# Reading a minibinder interface on a DUF192 protein, edit by edit

The surface covered by this binder brings together a short helix, neighbouring strands and several loops, mixing exposed backbone and aromatic rings with charged side chains. It belongs to a DUF192 domain-containing protein from a Chloroflexota bacterium. The binder is an 84-residue minibinder that meets it mainly through an N-terminal loop and its first helix. All structures and binding effects here are predicted; none are measured.

Target sequence: MLGSCSDGDSTATGSSPGAGTGTPGATLSTSVVTFRSGAGQPVALNVEVADTAEKRARGLMLRTSLAEDDGMLFVFEGESKAGFYMKDTLIPLSIAFIDANGTIVDIQDMQPQTTDVHYSEKPYRYAVEANQGWYGKKGIVVGDKVEVPIDSQ

Starting binder: EDPIPGFRKFPVFDSDSPVDVAEDAILAAKAGLISAERLRELRRRVRARLAELRRRGDPRYPRSVRVLRRRGLGERMEEVLARQ

A model of the two together, with the target as the first chain:
């Protein structure tokens, strides 16, 4: 009897997690926001995601620097008209307000350590902060589309 | 509208999202920025908004309930109220 030489071991169940110490493996929530200008190639911004009230309230406070292509994405469950200010925020920022359809509805520059409140021209679902001047350098303007990473759950 | 001290982004108590209102209310109450009575008012508004979404068949209802449960916002709100 010519034996079955097949080793069924290729179906061995592999455990996806290693033998960890039980510490949660969660890292800071990060993602990529992609801006689509009419003039050119898509532009990526690497973002920390502020999708809870605590994260949104803290924002980029007390940061002394932000890498050129890094930023923060603020995510709201519904429409927001809330304002942003730069108290305890040490670096110059620009903010893009983005509606539920992924359209930029307003872009503003914000001076560090000021209490002027910056309100979007229109209601928004997302806000994206970047180093001041970043939108201008990349040719990103009001009306451009943004691919916002959406929570699948 | 005046900034709320200690918040970079103002709480969204007038949001149409019961999740956003619940989260901001909990945070503001824990920070001592609103009273227990104000938190109870916001809880009633969250519950009323959920009932409205359910009645209308709005797809935001099942999503809002799932997020509220996953983040334990009901329990967290009750914990803050229990402390005063």
């Amino acid at each position: 009897m010519l034996g079955s030489c097949s080793d069924g071991d290729s179906t061995a169940t592999g455990s996806s997690p290693g033998a960890g110490t039980g510490t949660p493996g969660a890292t800071l929530s990060t993602s990529v926001v992609t801006f689509r200008s009419g003039a050119g190639q898509p532009v990526a911004l690497n973002v920390e995601v502020a999708d809870t009230a605590e994260k949104r309230a803290r924002g980029l406070m007390l940061r002394t620097s932000l890498a050129e292509d890094d930023g923060m994405l603020f995510v709201f469950e519904g429409e927001s008209k809330a304002g942003f200010y730069m108290k305890d925020t040490l670096i110059p920022l620009s903010i893009a307000f983005i509606d539920a359809n992924g359209t930029i509805v307003d872009i503003q520059d914000m001076q560090p350590q000021t209490t002027d409140v910056h309100y979007s021209e229109k209601p928004y679902r997302y806000a994206v902060e970047a180093n001041q001047g970043w939108y201008g350098k990349k040719g990103i303007v009001v009306g451009d589309k943004v691919e916002v990473p959406i929570d699948s759950q | 509208e005046d900034p709320i001290p200690g918040f970079r982004k103002f709480p969204v108590f007038d949001s149409d999202s019961p999740v956003d209102v619940a989260e901001d209310a909990i945070l503001a109450a824990k920070a001592g920025l609103i009273s227990a009575e104000r938190l109870r008012e916001l809880r009633r508004r969250v519950r009323a908004r959920l009932a409205e979404l359910r009645r209308r068949g709005d797809p935001r209802y099942p999503r809002s309930v799932r997020v509220l449960r996953r983040r334990g916002l009901g329990e967290r709100m009750e914990e803050v109220l229990a402390r005063q």

Each design edits the binder and is compared with the current lead, the best design so far, which at first is the starting sequence.

## 1. D16H, D20L and R66Q

Binder D16, in the loop, hydrogen-bonds to the backbone of target E79, close to its like charge. D20, in helix 1, forms a salt bridge with target R56, lies against F76 and E77, and bonds to the E77 and G78 backbone. R66, in helix 3, grazes target Q153.

These edits are predicted to render the binder far less potent at binding the target. No reliable pose emerges. Leucine cannot supply aspartate's polar bonds, a plausible but unisolated cause. The start remains the lead.

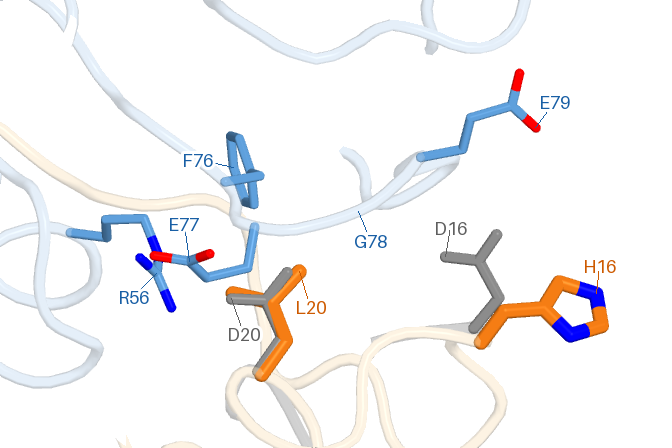
D20L and D16H, laid onto the earlier pose near target R56 and F76–E79, with old side chains gray, new ones orange and target residues blue. In every panel, a dashed line is a polar contact in that particular model; the text counts only contacts that most of the models share.

## 2. S15H and D20T

Binder S15, in the loop, only brushes target E79, while D20 bonds to target R56 and the E77–G78 backbone.

Introduced into the current lead, the pair produces a large predicted loss in binding and is dropped. Again the pose is uncertain. Threonine is polar but uncharged and differently shaped, so this site may want a carboxylate specifically.

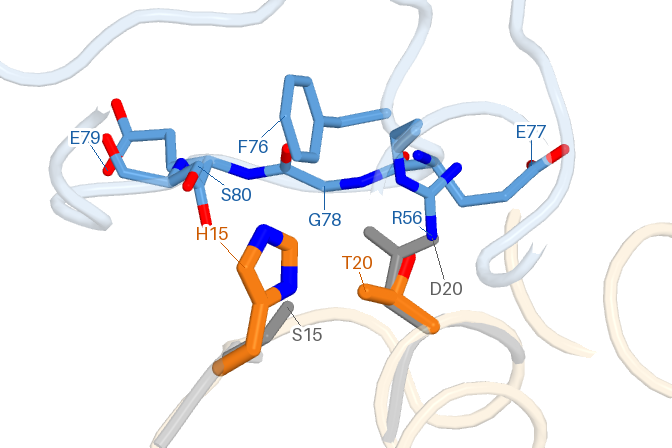
D20T and S15H, laid onto the earlier pose near target R56 and F76–S80.

## 3. K9Y and F10I

In the binder's loop, K9 rests against target R56, F76 and F84, placing its positive charge near that of R56. F10 leans on target Y85 and V117.

Per the model, these edits greatly enhance recognition of the target, and both enter the current lead. Y9 keeps the lysine's neighbours, adds target A53, A57 and A82, and hydrogen-bonds to R56. I10 retains its predecessor's packing and gains a backbone bond with target G83. Replacing a repelled charge with a ring that fills the site probably helps, though neither edit is tested alone.

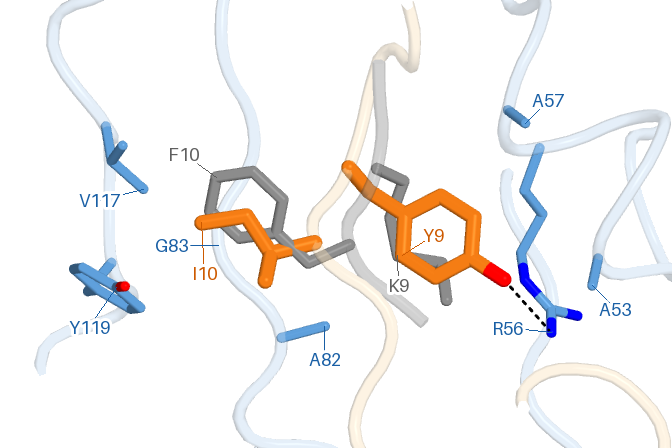
K9Y and F10I among target A53, R56, A57, A82, G83 and V117.

## 4. P3I and L33Y

Binder P3, in the loop, skims target T115, and L33 has no lasting target contact.

Versus the current lead, this variant is predicted to be an about equally good binder, and is not kept. I3 settles against target Y85 and T115, while Y33 stays uninvolved. Binder D2 loses its salt bridge to target K87, which may offset the added packing.

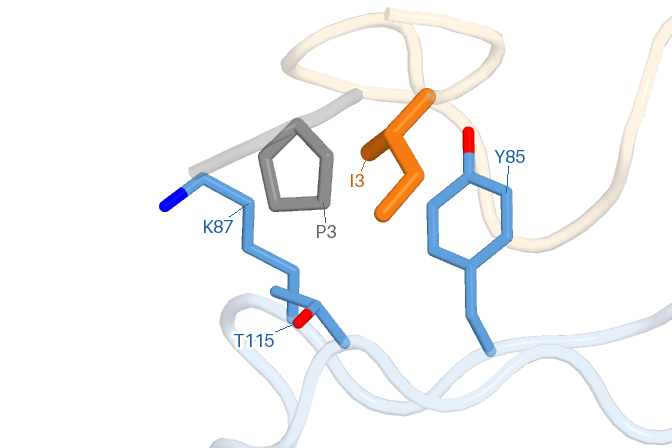
P3I beside target Y85, K87 and T115, with the old binder laid onto the new pose.

## 5. R8K and D16L

Binder R8 runs along target A57, M61 and T89, bonds backbone to backbone with A57 and Y85, hydrogen-bonds to T89 and forms a salt bridge with E129. D16 now only grazes target G78 and E79.

For predicted binding, the pair is neutral, so the lead stands. K8 keeps the backbone pairing and salt bridge but loses the bond to T89, and L16 makes no steady contact. A long, positive side chain seems sufficient at position 8 here.

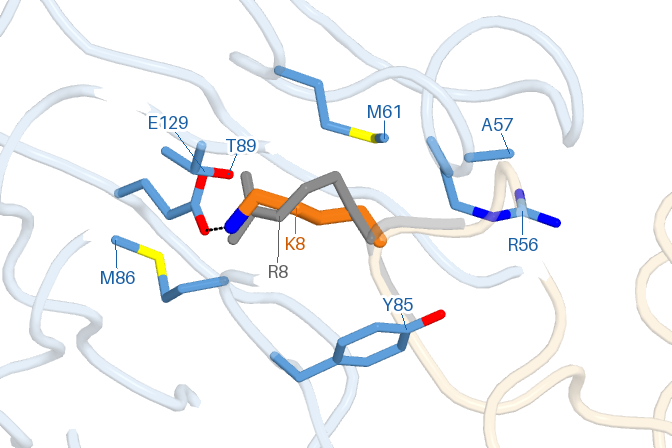
R8K among target A57, M61, Y85, T89 and E129.

## 6. D2E, I4T and R71M

Binder D2 touches target T115 and forms a salt bridge with K87. I4 lies against target Y85 and bonds to it through its own backbone. R71, in helix 3, contacts target T52, bonds to the D51 backbone and pairs with E77.

The edits render the binder far less potent in the model and are discarded. E2 and M71 lose steady contact, and T4 keeps only the backbone bond. Shedding anchors in both the loop and helix 3 probably explains the decline.

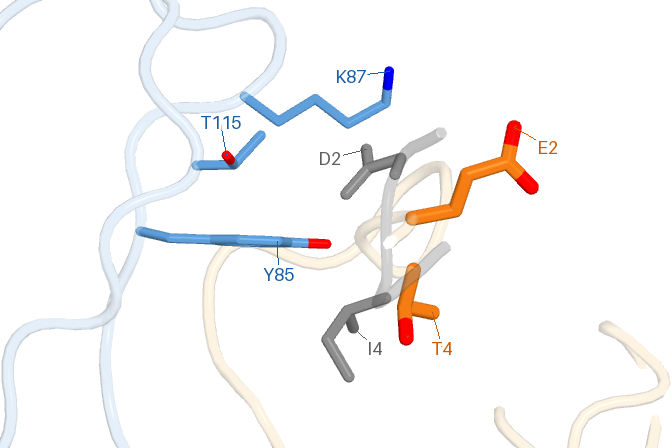
D2E and I4T near target Y85, K87 and T115.

## 7. R8K, Y9H and R69Y

Binder R8 pairs with target E129, and Y9 fills the site around target R56, F76 and F84. R69, in helix 3, has no stable contact.

Introduced into the current lead, these edits produce a large computed loss in binding, so none is kept. K8 preserves the main polar bonds and Y69 stays uninvolved. H9 loses target A53, A57, A82 and the hydrogen bond to R56. Since R8K is tolerated in design 5, the smaller ring is the likeliest cause.

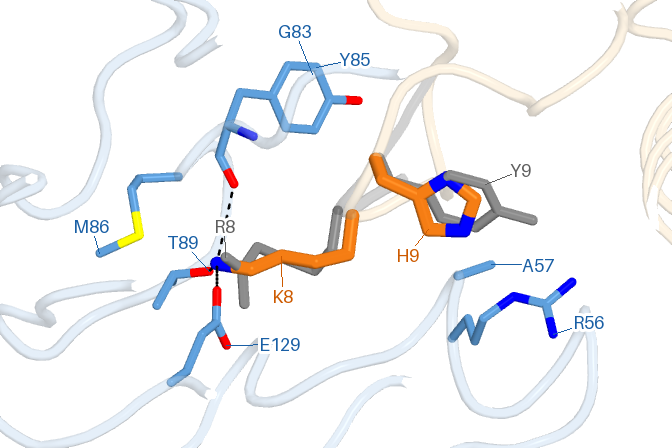
R8K and Y9H near target R56, A57, Y85, T89 and E129.

## 8. P3I, I4F and A31E

Binder P3 skims target T115, and I4 lies against target Y85 with a backbone bond. A31, in helix 1, makes no steady contact.

Per the model, this set enhances recognition of the target and becomes the current lead. I3 covers target Y85, K87 and T115, F4 keeps only the backbone bond, and E31 remains uninvolved. Y9 gains a backbone bond to target Y85 but leaves A53 and A57. The loop may sit better overall, but P3I brings no gain in design 4, so it cannot take sole credit.

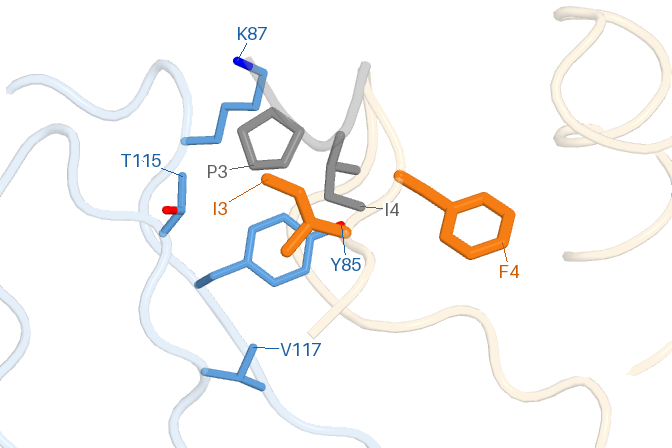
P3I and I4F beside target Y85, K87, T115 and V117, with the old binder laid onto the new pose.

## 9. D16N and K30P

Binder D16 lightly touches target G78 and E79, and K30, in helix 1, brushes target E54.

Versus the current lead, the variant is predicted to be a much weaker binder, and is rejected. It has no dependable pose. Proline lacks a backbone NH and may disrupt helix 1, a likelier cause than D16N given the tolerance of D16L in design 5.

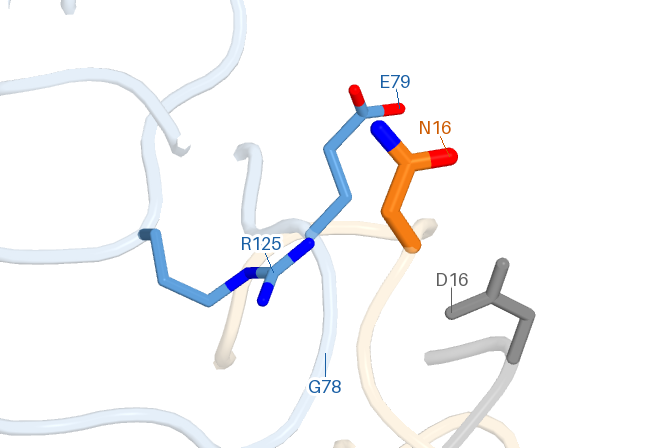
D16N, laid onto the earlier pose near target G78, E79 and R125.

## 10. P5E and F7W

In the loop, binder P5 grazes target K87. F7 rests on target A57, and its backbone bonds to Y85.

For modelled binding, these edits are neutral, and the lead is unchanged. W7 reproduces the phenylalanine's contacts. E5 gains a salt bridge with target K87 but approaches D88, so attraction and repulsion may cancel.

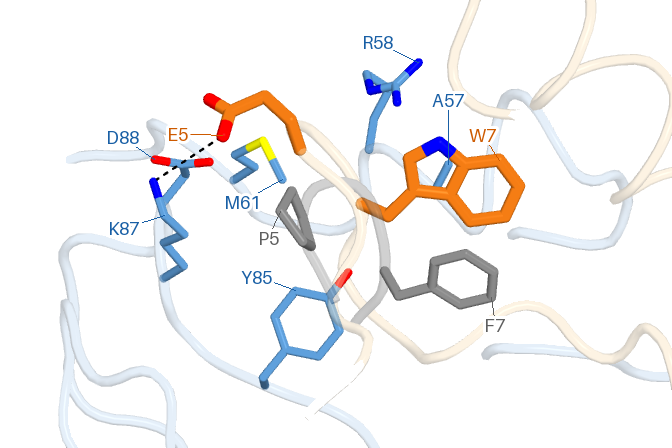
F7W and P5E near target A57, Y85, K87 and D88.

## 11. I3E, E23Q and L27E

Binder I3 covers target Y85, K87 and T115. In helix 1, E23 lies against target T52 and A53 and bonds to the A53 backbone, while L27 contacts A53 and E54.

These edits are expected to render the binder far less potent, and are dropped. E3 disengages, Q23 keeps only its hydrogen bond, and E27 brings negative charge beside target E54. Lost packing and new repulsion probably combine.

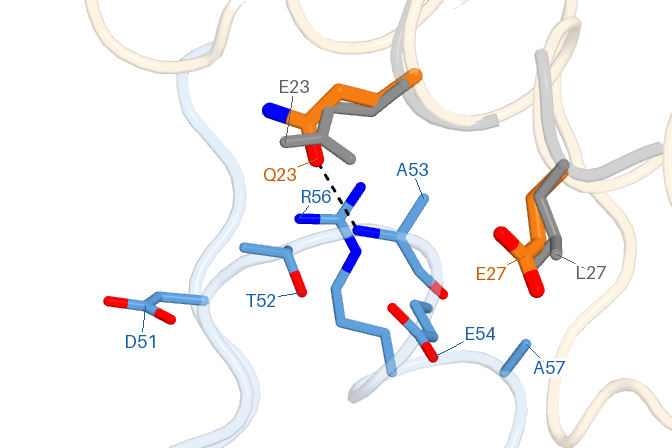
E23Q and L27E along target D51–E54, R56 and A57.

## 12. F4D and F7W

Binder F4 and F7 both bond to target Y85 through their backbones, and F7 also touches target A57.

Introduced into the current lead, the pair produces a predicted loss in binding and is not retained. D4 bonds to target Y85 and pairs with K87, but W7 loses its backbone bond and I3 loses its packing. F7W is tolerated in design 10, suggesting that D4 gains its salt bridge at its neighbours' expense.

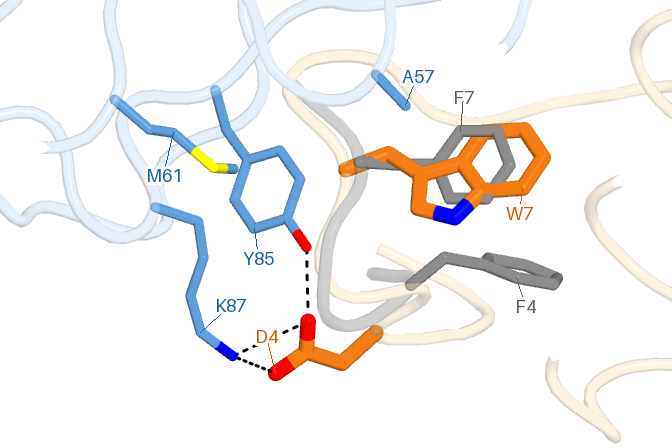
F7W and F4D near target A57, M61, Y85 and K87.

## 13. I3L, Y9A and D24S

Binder I3 sits against target Y85, K87 and T115. Y9 contacts target F76 and F84 and bonds to R56 and Y85. D24, in helix 1, forms a salt bridge with target R56.

Per the model, these edits severely impair recognition, so the lead stays. L3 disengages, A9 loses F76 and the hydrogen bonds, and S24 merely brushes target A53. Stripping polar partners from target R56 is a likely contributor.

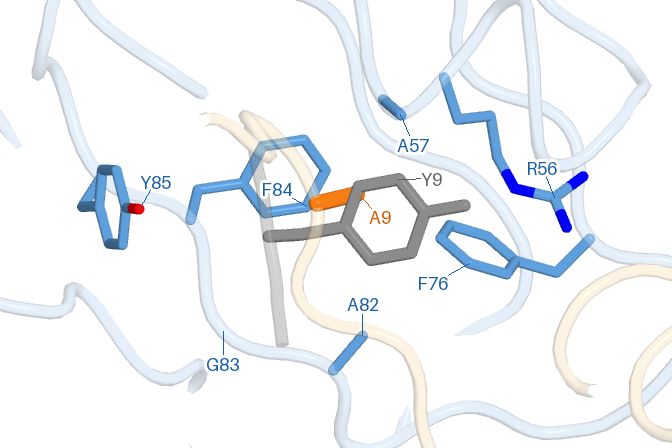
Y9A among target R56, A57, F76 and A82–Y85.

## 14. F4L, P5E and D20L

Binder F4 bonds through its backbone to target Y85, and P5 skims K87. D20 lies against target F76 and E77 and bonds to the E77–G78 backbone.

Versus the current lead, this variant is probably a far weaker binder in the model, and is set aside. L4 keeps its bond and E5 behaves as in design 10. L20 touches target F76 and G78 but makes no hydrogen bonds. With designs 1 and 2, this suggests that packing cannot replace the aspartate's grip on the backbone.

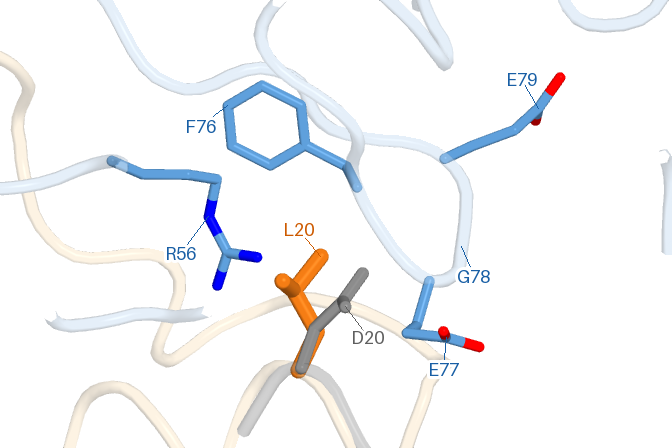
D20L near target R56 and F76–E79.

## 15. D24Y and R71K

Binder D24 pairs with target R56, and R71 bonds to the backbone of target D51.

For predicted binding, the edits are strongly detrimental, and neither is kept. K71 retains its bond and adds a salt bridge to target E77. Y24 trades its salt bridge for contact with target A53 and F76, while Y9 loses F76. The new ring may crowd its neighbour, although this is not isolated.

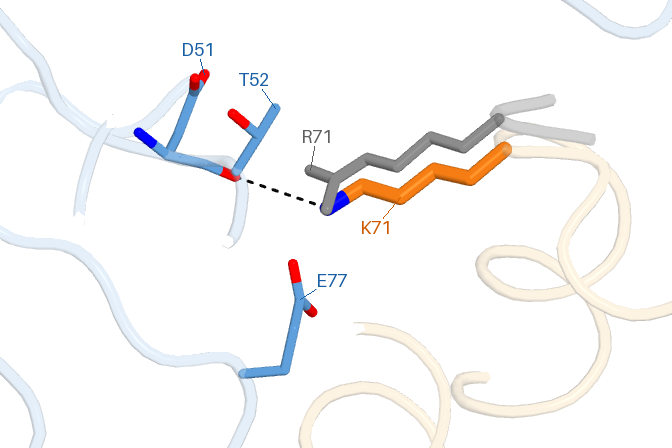
R71K beside target D51, T52 and E77.

## 16. F4K and R8K

Binder F4 makes a backbone bond to target Y85, and R8 bonds to target A57, Y85, T89 and E129.

The pair renders the binder far less potent by prediction and is discarded. K8 maintains those bonds, but K4 disengages, I3 loses target K87 and T115, and F7 loses Y85. Given design 5, F4K is the stronger suspect, perhaps because target K87 repels it.

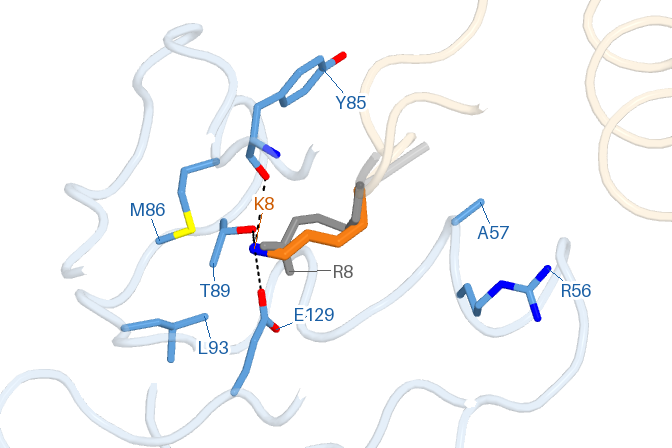
R8K among target A57, Y85, T89, L93 and E129.

## 17. V12M, S15L and R71Q

In the loop, binder V12 touches target F76 and S15 grazes E79. R71 bonds to the target D51 backbone.

Introduced into the current lead, these edits produce a large modelled loss in binding and are rejected. M12 shifts to target A82, while L15 and Q71 have no steady contact. As in design 6, an uncharged residue 71 lets go of this acidic patch, which may account for part of the loss.

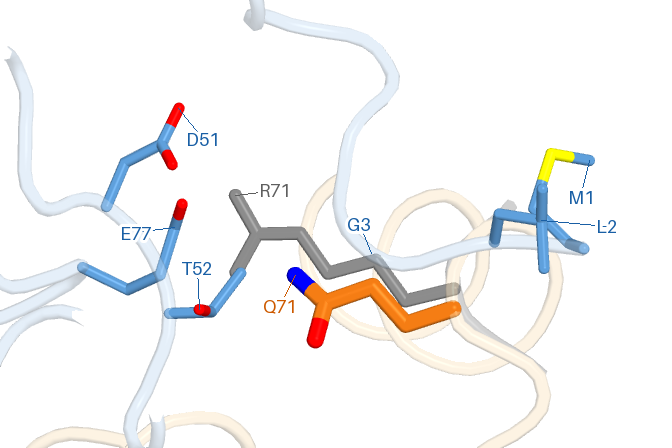
R71Q near target D51, T52 and E77.

## 18. I10Y, E23Q and D24H

Binder I10 lies against target Y85 and pairs with the G83 backbone. E23 contacts target T52 and A53, and D24 pairs with target R56.

Per the model, these edits greatly impair recognition, and the lead holds. The pose shifts. Y10 and Q23 keep their hydrogen bonds but lose their packing, and H24 touches target A53 and replaces the R56 salt bridge with a hydrogen bond. Several weakened contacts probably add up.

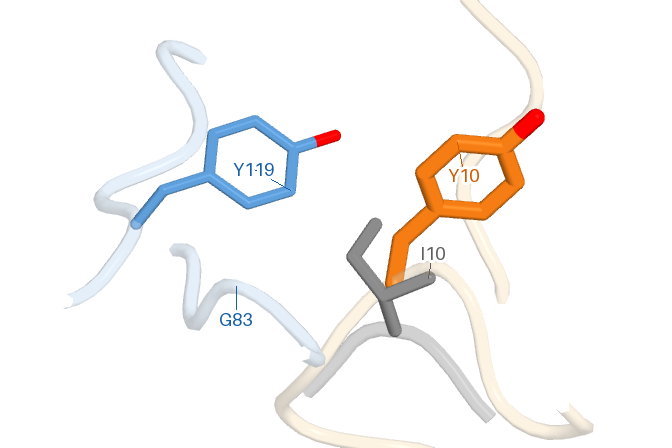
I10Y near target G83 and Y119, with the old binder laid onto the new pose.

## What this target wants from a binder

The best overall is design 8, carrying P3I, I4F, K9Y, F10I and A31E. It is predicted to bind far better than the start, with a confidently modelled interface.

Final binder: EDIFPGFRYIPVFDSDSPVDVAEDAILAAKEGLISAERLRELRRRVRARLAELRRRGDPRYPRSVRVLRRRGLGERMEEVLARQ

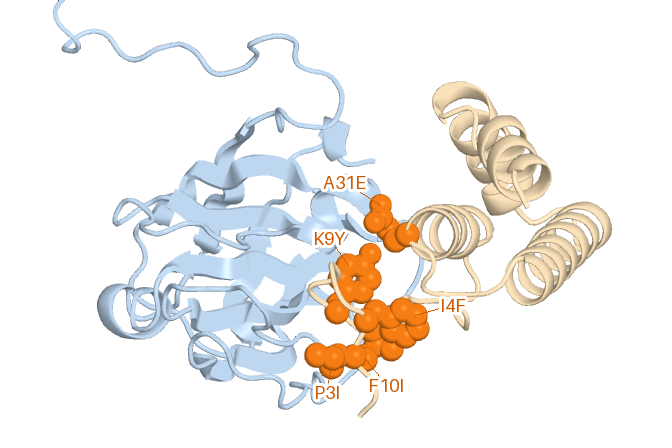
The final complex, with the target pale blue, the binder pale orange and side chains that differ from the start as orange spheres.

The predictions favor a binder loop whose backbone bonds to target A57, G83 and Y85. Along it they favor isoleucine at 3, phenylalanine at 4, an aromatic at 7, a long positive side chain at 8 for target E129, tyrosine at 9 against target R56, F76 and F84, and isoleucine at 10.

In the binder's helices, they favor D20 for the target E77–G78 backbone, D24 for target R56, E23 and a nonpolar residue 27 against target A53, and R71 near target D51.

They disfavor charge at binder positions 3 and 4, a smaller ring or alanine at 9, replacing D20 or D24, acid beside target E54 and proline within helix 1. Because the edits come in groups, these preferences are inferences, and a new salt bridge is no guarantee of better predicted binding.